Researcher: What are the starting design and its target, and how do they sit together?

The target, an acetyltransferase from Pseudomonadota: MRIATLIPTDVAAYRALMLEAYEQAPDAFTTTADEREAEPESWWVKRMGSAVGLATSFGAWQGSSLVGTVALKYSAKPKTLHSALVLGMYVQPEQRGKGIGLALLNAAIAAASARPEVLALTLTLTEGNAPALRLYRSAGFVSWGTQPQAIRTSAGLKGKVHMSLALSKSHAPEA

The starting design, a 70-residue minibinder: SEEELLLLFIKDDIKFARKRPDTPKARAMLAILEYLKEKLERGEELSPEEIRAYMIIDEILEEMKGDNNW

Folding the sequences together gives this model.
Amino acid sequence: MRIATLIPTDVAAYRALMLEAYEQAPDAFTTTADEREAEPESWWVKRMGSAVGLATSFGAWQGSSLVGTVALKYSAKPKTLHSALVLGMYVQPEQRGKGIGLALLNAAIAAASARPEVLALTLTLTEGNAPALRLYRSAGFVSWGTQPQAIRTSAGLKGKVHMSLALSKSHAPEA
Amino acid sequence: SEEELLLLFIKDDIKFARKRPDTPKARAMLAILEYLKEKLERGEELSPEEIRAYMIIDEILEEMKGDNNW
């Protein structure tokens, strides 16, 4: 299994995985597969990320198969450029429990940490998603609030938990 | 190519922005996007400042779509 930044030639695999994610985990996303199925390839490249734009995505590869992904979205606005969003996390059910989610998240953290202007990562997850909460806590994210009645799920209206991670910046070692 | 992707993204942003209410802000964003589109169609490169202007406009338009959570 290999973690890598996704590039435009990966877009067909990325689209297929995200459409699966919307169907398999509908309560984790505000989007449905039906809403996104008709979007053109250029839309998917933009969302996945490329050398131009504010998004970048990481993929977990098992051979030629894309089995997990997570994205970062940066800001170009002067007042918010210090913060980036973590979103679009999905690992196929048969691949869970193997540390893939944490490996993807660590790749995103490393990429964001390499940008001197980015000081923090933020994310949200649907209230009650204990596996996701444990994953993000294991990477150092701390919850700071729950937005009530944020998303309609199969079990009714749920809150959205907000988490953040302050990024460590490199220093010269002390003598 | 990166220029081809950028041109496609700018064209999509123009299409979305034209569907918004006709305000001074919307007109300003459209004017910038049309200028950038025409530059790229002539085979010219965008300056770093022009790329930043595109990225800010794109971020504003994405917020209007309400599509910030995936």
């Amino acid at each position: 299994m290999r973690i890598a930044t996704l590039i435009p030639t990966d877009v067909a695999a990325y689209r297929a995985l995200m459409l699966e994610a919307y169907e398999q985990a509908p309560d984790a996303f505000t989007t449905t597969a039906d809403e996104r199925e008709a979007e053109p390839e250029s839309w998917w490249v933009k969302r996945m990320g490329s050398a131009v734009g504010l998004a970048t995505s990481f993929g977990a590869w098992q051979g030629s198969s894309l089995v997990g992904t997570v994205a970062l979205k940066y800001s170009a606005k002067p007042k918010t450029l210090h913060s980036a969003l973590v979103l679009g996390m999905y690992v196929q059910p048969e691949q869970r429990g193997k540390g893939i989610g944490l490996a993807l998240l660590n790749a995103a953290i490393a990429a964001a940490s390499a940008r001197p202007e980015v000081l923090a990562l933020t994310l949200t997850l649907t209230e009650g998603n204990a596996p996701a909460l444990r994953l993000y806590r294991s990477a150092g994210f701390v919850s700071w609030g729950t937005q009530p009645q944020a998303i309609r799920t199969s079990a009714g209206l749920k809150g959205k938990v907000h988490m953040s991670l302050a990024l460590s910046k490199s220093h010269a070692p002390e003598a | 190519s990166e220029e081809e992707l950028l041109l496609l993204f700018i064209k999509d942003d123009i299409k979305f922005a034209r569907k918004r209410p006709d305000t001074p802000k919307a007109r300003a964003m459209l004017a910038i996007l049309e200028y950038l589109k025409e530059k790229l169609e002539r085979g010219e490169e965008l300056s770093p400042e022009e790329i930043r202007a595109y990225m800010i406009i794109d971020e504003i338009l994405e917020e209007m779509k309400g599509d910030n959570n995936w």

Modeller: All structures and outcomes here are computed, not measured, with each effect judged from a predicted interface. The binder's first helix lays Leu5 and Phe9 against target Val45, with Phe9 also reaching Val52. Its third helix runs past target Gly53, Leu54 and Ser75 to Lys77. Binder Asp13, Asp58 and Glu62 form salt bridges with target Lys46, and the tail ends in Trp70, resting on target Arg47, Ala71 and Leu87.

Researcher: Would p.Ile56Leu tighten or loosen the grip on the target?

Modeller: Neither, likely. In the third helix, isoleucine touches target Ala76, while leucine also reaches Lys77. That makes no clear predicted difference, so the starting sequence remains the working design.

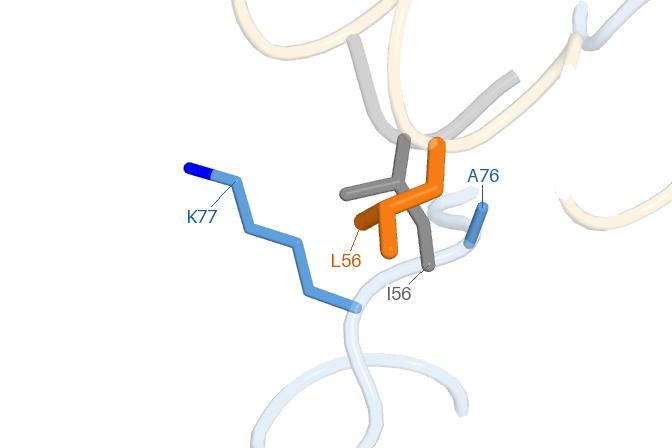
The p.Ile56Leu edit beside target Ala76 and Lys77, with the old side chain gray, the new one orange and target residues blue. Here and below, any dashes link polar atoms that lie close in one sampled model; the text follows the consensus of the predictions, so the two can differ.

Researcher: Is binding worse or better with p.Glu59Tyr?

Modeller: Worse, as modelled. This third-helix glutamate hydrogen-bonds to target Ser75 and the backbone of Ala76 and Lys77. Tyrosine lies against the same loop but loses those bonds, suggesting that a carboxylate suits it better than a ring. Glu59 stays.

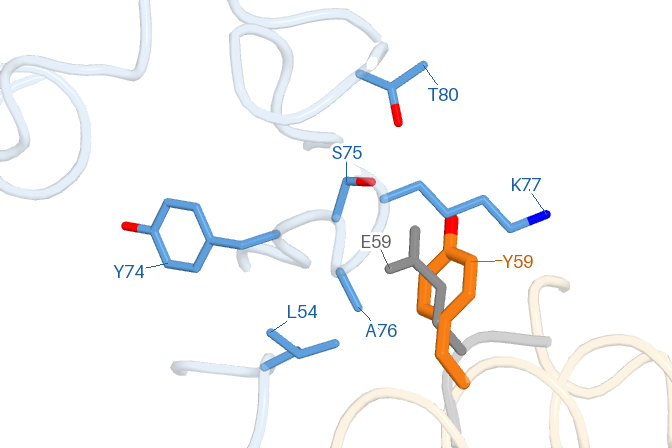
The p.Glu59Tyr edit with target Leu54, Ser75, Ala76 and Lys77.

Researcher: True or false: with p.Asp67Asn, the binder no longer binds as well as the working design.

Modeller: False; it is predicted to bind better. The tail aspartate forms salt bridges with target Arg36 and Arg47. Asparagine gives these up to touch and hydrogen-bond target Trp43, while its backbone bonds to Arg47. Binder Asn69 and Trp70 gain backbone hydrogen bonds too, so the neutral amide may seat the whole tail better. This becomes the working design.

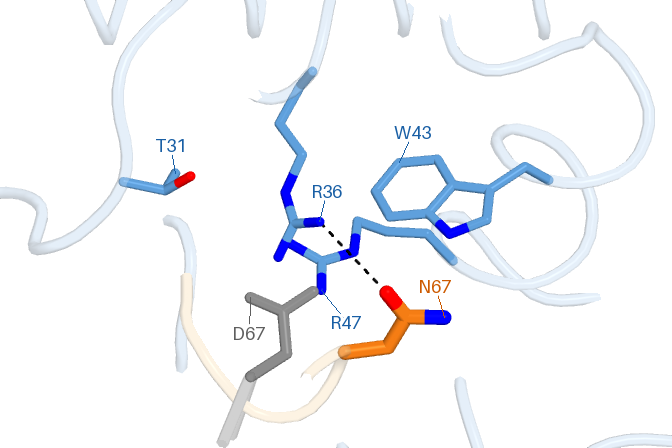
The p.Asp67Asn edit with target Arg36, Trp43 and Arg47.

Researcher: Could p.Gly66Trp boost binding?

Modeller: No, it likely reduces it sharply. The tail glycine only grazes target Arg36, and tryptophan finds no lasting partner. Binder Asn67 loses its packing on target Trp43 and its bond to Arg47, and binder Trp70 loses its backbone pairing with target Thr30. The tail may need glycine's small size or flexibility, and Gly66 stays.

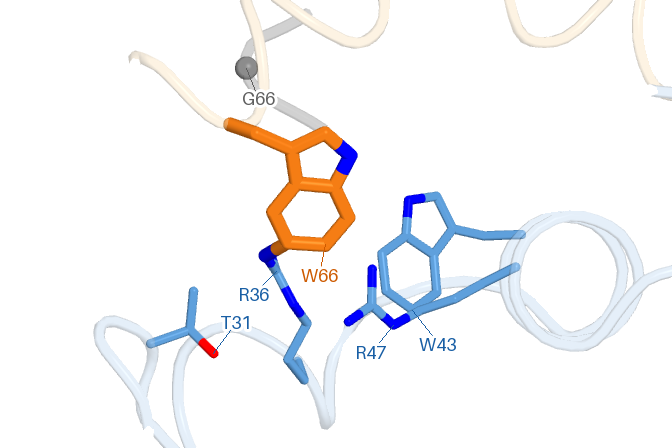
The p.Gly66Trp edit with target Arg36, Trp43 and Arg47.

Researcher: Suppose p.Asn69Trp were introduced. What would happen to binding?

Modeller: It would probably weaken greatly. The backbone of this tail asparagine bonds to target Arg36 and Arg47. Tryptophan instead leans on Arg47 and Lys73, and binder Asn67 loses contacts as well. The ring seems to displace the tail, so it is not kept.

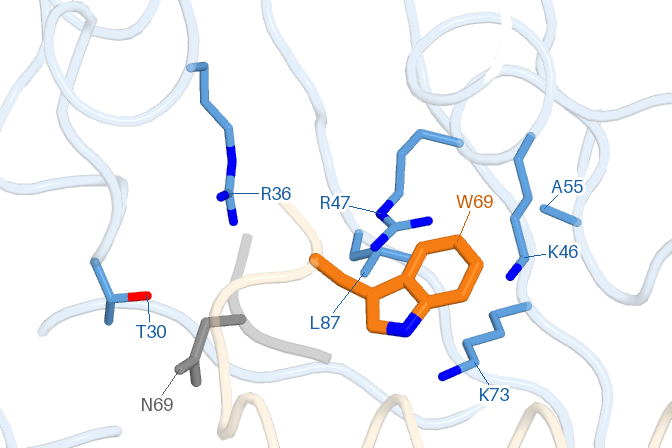
The p.Asn69Trp edit with target Arg36, Arg47 and Lys73.

Researcher: Briefly: p.Phe9Tyr + p.Asp58Ser + p.Glu59Trp and binding?

Modeller: Impairs it severely, by prediction. Binder Tyr9 adds contacts with target Ser42 and Ser50, but Ser58 trades a salt bridge with target Lys46 for a hydrogen bond, and Trp59 loses the bonds to target Ser75 and Ala76. Binder Glu62 also loses its bridge to Lys46. Lost polar pairing is a plausible cause, though no single edit can be blamed. All are dropped.

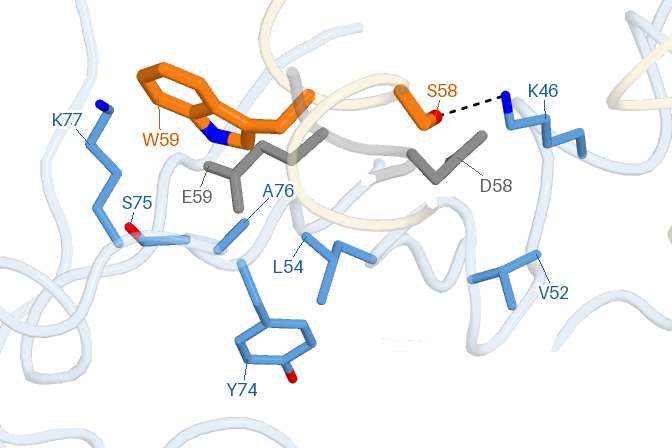
The p.Asp58Ser and p.Glu59Trp edits with target Lys46, Leu54, Ser75, Ala76 and Lys77.

Researcher: With Asn67 in place, would p.Ile56Leu tighten or loosen the grip?

Modeller: Tighten it, the prediction says. Leucine again extends the contact from target Ala76 to Lys77, perhaps against the lysine's hydrocarbon stem. The same contact brought no clear gain earlier, so contacts alone don't explain the difference. Leu56 joins the working design.

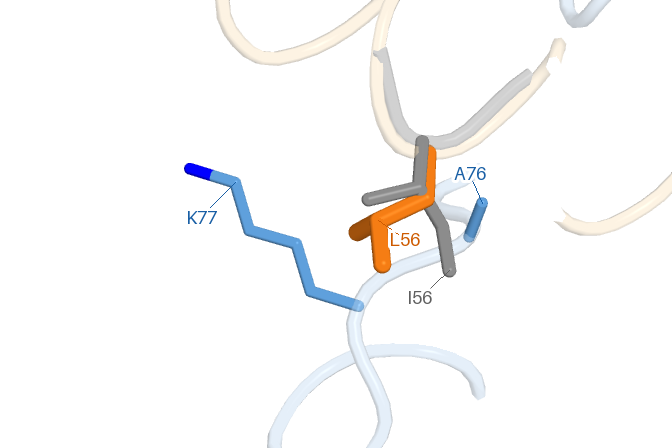
The p.Ile56Leu edit with target Ala76 and Lys77.

Researcher: Is binding worse or better with p.Arg52Lys?

Modeller: Neither; predicted binding is about unchanged. Both side chains are positive, and neither engages the target consistently from this third-helix position. The binder keeps Arg52.

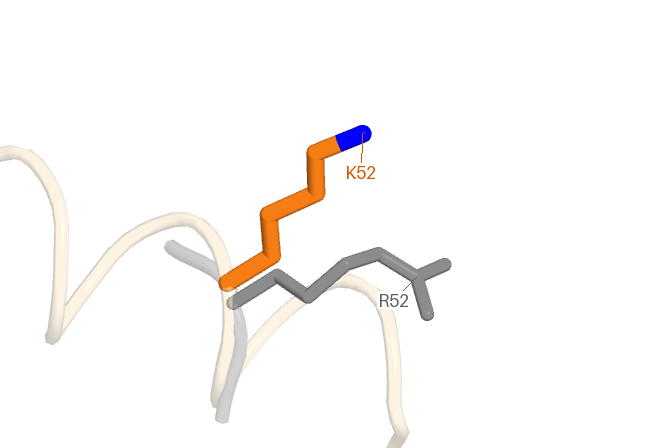
The p.Arg52Lys edit, with no target residue near enough to draw.

Researcher: True or false: with p.Leu8Gln, the binder no longer binds as well.

Modeller: False; it is expected to bind about as well. This first-helix leucine rests on target Ser42. Glutamine only brushes it, while binder Asp12 gains a hydrogen bond there, possibly compensating. Leu8 stays.

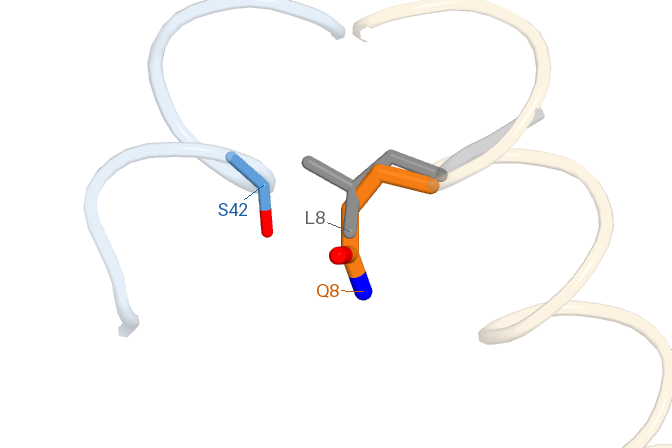
The p.Leu8Gln edit beside target Ser42.

Researcher: Could p.Asp58Tyr strengthen binding?

Modeller: No, it likely weakens it greatly. Tyrosine replaces the third helix's Asp58 bridge to target Lys46 with packing on Lys46, Ser50 and Leu54. The first helix's contacts shift too: binder Leu5 leaves target Val45, and Phe9 leaves Val52. Lost charge and added bulk may both matter. Asp58 stays.

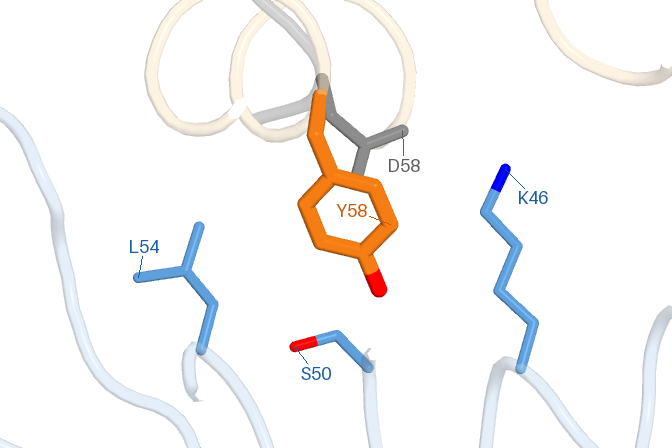
The p.Asp58Tyr edit with target Lys46, Ser50 and Leu54.

Researcher: Suppose p.Asn67Phe were introduced. What then?

Modeller: Binding would probably fall steeply. Phenylalanine keeps the contact with target Trp43 and the backbone bond to Arg47, and adds packing on Arg47, while binder Glu62 stops packing against target Lys46. Those modest changes don't explain so large a drop, though a compact polar group may fit better. Asn67 stays.

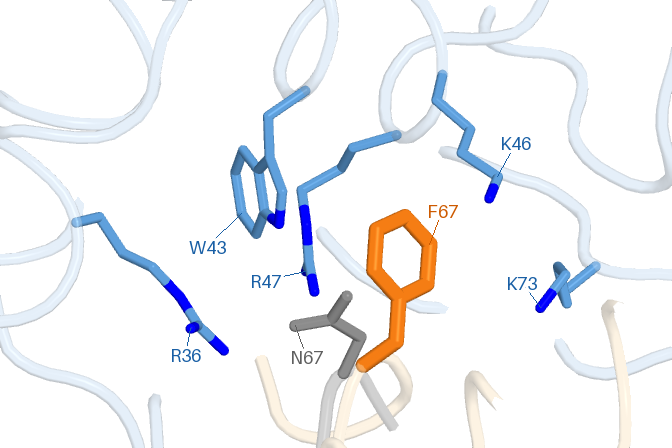
The p.Asn67Phe edit with target Arg36, Trp43 and Arg47.

Researcher: Briefly: p.Lys65Glu and binding?

Modeller: Impairs it, in the model. Binder Lys65 ends the third helix near target Lys46, so reversing its charge might relieve repulsion. But glutamate finds no stable partner, binder Glu62 switches its bridge from target Lys46 to Lys73, and binder Asn67 stops packing on target Trp43. Lys65 may help position its neighbours, and it stays.

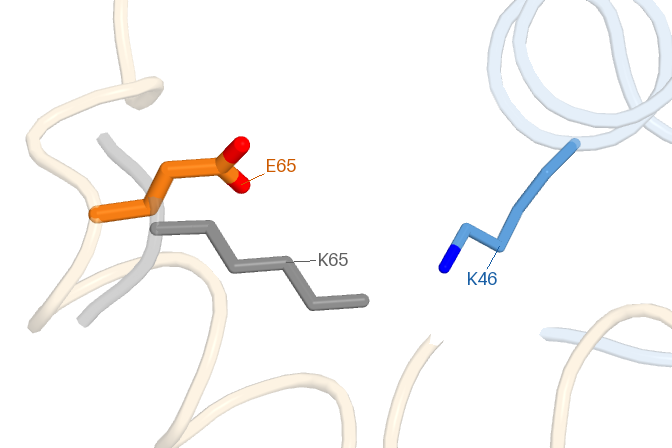
The p.Lys65Glu edit near target Lys46.

Researcher: Would p.Asp58Asn + p.Lys65Tyr + p.Asn67Ser tighten or loosen the grip?

Modeller: Loosen it a great deal, most likely. Binder Asn58 loses the bridge to target Lys46, Tyr65 makes no lasting contact, and Ser67 gives up target Trp43 and scarcely reaches Arg47. The third helix and tail both lose attachments, so the blame can't be divided. None is kept.

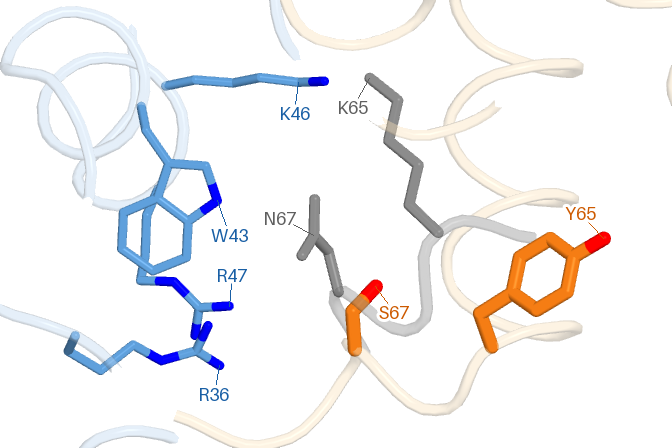
The p.Lys65Tyr and p.Asn67Ser edits with target Arg36, Trp43, Lys46 and Arg47.

Researcher: Is binding worse or better with p.Glu63Asn?

Modeller: Worse, by prediction. This third-helix glutamate pairs with target Lys77, whereas the shorter, neutral asparagine holds nothing. Binder Trp70 also trades its backbone bonds with target Thr30 for contacts with Tyr14 and Lys73. Either loss could contribute, and Glu63 stays.

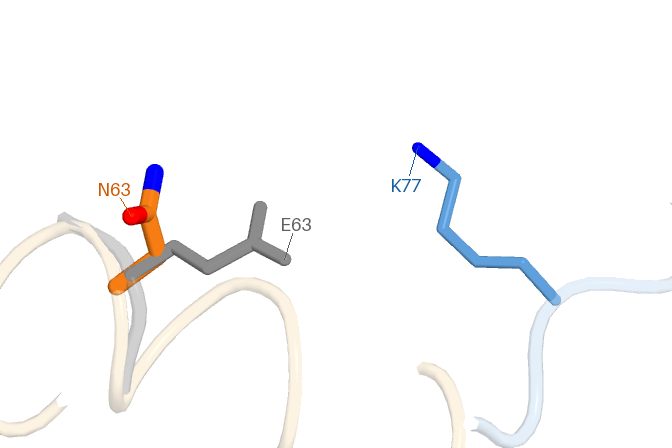
The p.Glu63Asn edit near target Lys77.

Researcher: True or false: with p.Ala26Ile + p.Ala28Arg + p.Met55Leu, the binder no longer binds as well.

Modeller: False; it is modelled to bind better. Binder positions 26 and 28, in the second helix, have no consistent target contact before or after. Leu55 rests on target Gly53 and Leu54 as methionine did, and binder Leu6 now reaches target Val52. A subtle change in helix packing is possible, but the contacts explain little and no edit can be singled out. All three enter the working design.

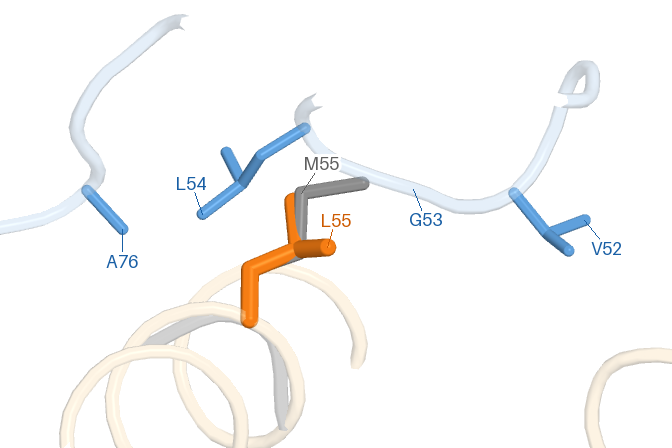
The p.Met55Leu edit with target Val52, Gly53 and Leu54.

Researcher: Could p.Phe9Lys + p.Asp13Tyr + p.Asn67Tyr boost binding?

Modeller: No, it likely reduces it heavily. Binder Lys9 loses target Val45 and Val52 and puts a positive charge by target Lys46, just as Tyr13 removes a salt bridge there. Binder Tyr67 swaps hydrogen bonds with target Arg36 and Trp43 for one with Glu39. Any of these could hurt, and none is kept.

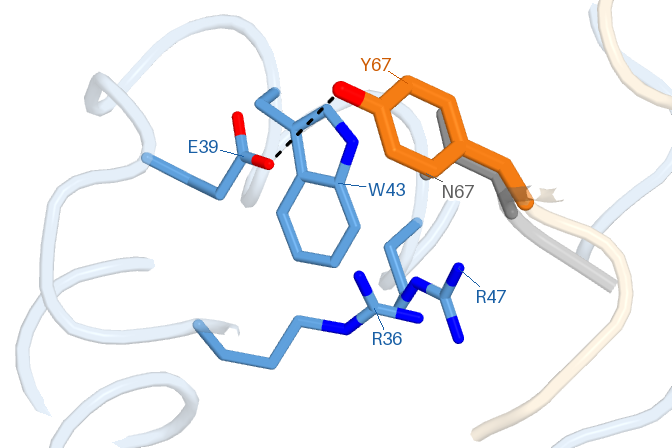
The p.Asn67Tyr edit with target Arg36, Glu39, Trp43 and Arg47.

Researcher: Which design comes out best overall?

Modeller: The one carrying p.Ala26Ile + p.Ala28Arg + p.Met55Leu + p.Ile56Leu + p.Asp67Asn. It is predicted to bind far better than the start, and its interface is modelled with confidence.

Its sequence: SEEELLLLFIKDDIKFARKRPDTPKIRRMLAILEYLKEKLERGEELSPEEIRAYLLIDEILEEMKGNNNW

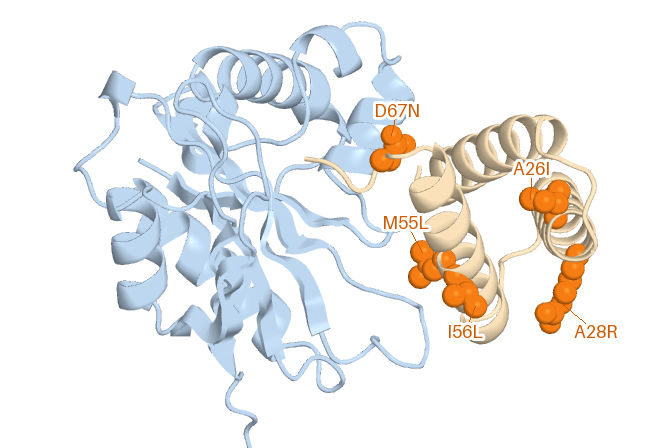
The final complex, with the target pale blue, the binder pale orange and side chains that differ from the start as orange spheres.

Researcher: What does this target want from a binder?

Modeller: The predictions favor acids facing its lysines: binder Asp13, Asp58 and Glu62 around target Lys46, and Glu63 by Lys77, with Glu59 hydrogen-bonding to the loop at target Ser75. They favor hydrophobic side chains alongside: binder Leu5, Leu6 and Phe9 over target Val45 and Val52, Leu55 on Gly53 and Leu54, and Leu56 on Ala76 and Lys77. In the tail they favor Gly66, a small neutral amide at 67 against target Trp43, and Asn69 bonding through its backbone to target Arg36 and Arg47, with binder Trp70 settled by target Thr30, Ala71 and Leu87.

They disfavor aromatic rings at binder positions 58, 59, 66, 67 and 69, even where these add packing, and removing the charge at 63. Charge matching alone is a poor guide, since binder Asn67 outperforms a salt-bridging aspartate in the models, and Lys65 outperforms glutamate despite lying beside a target lysine.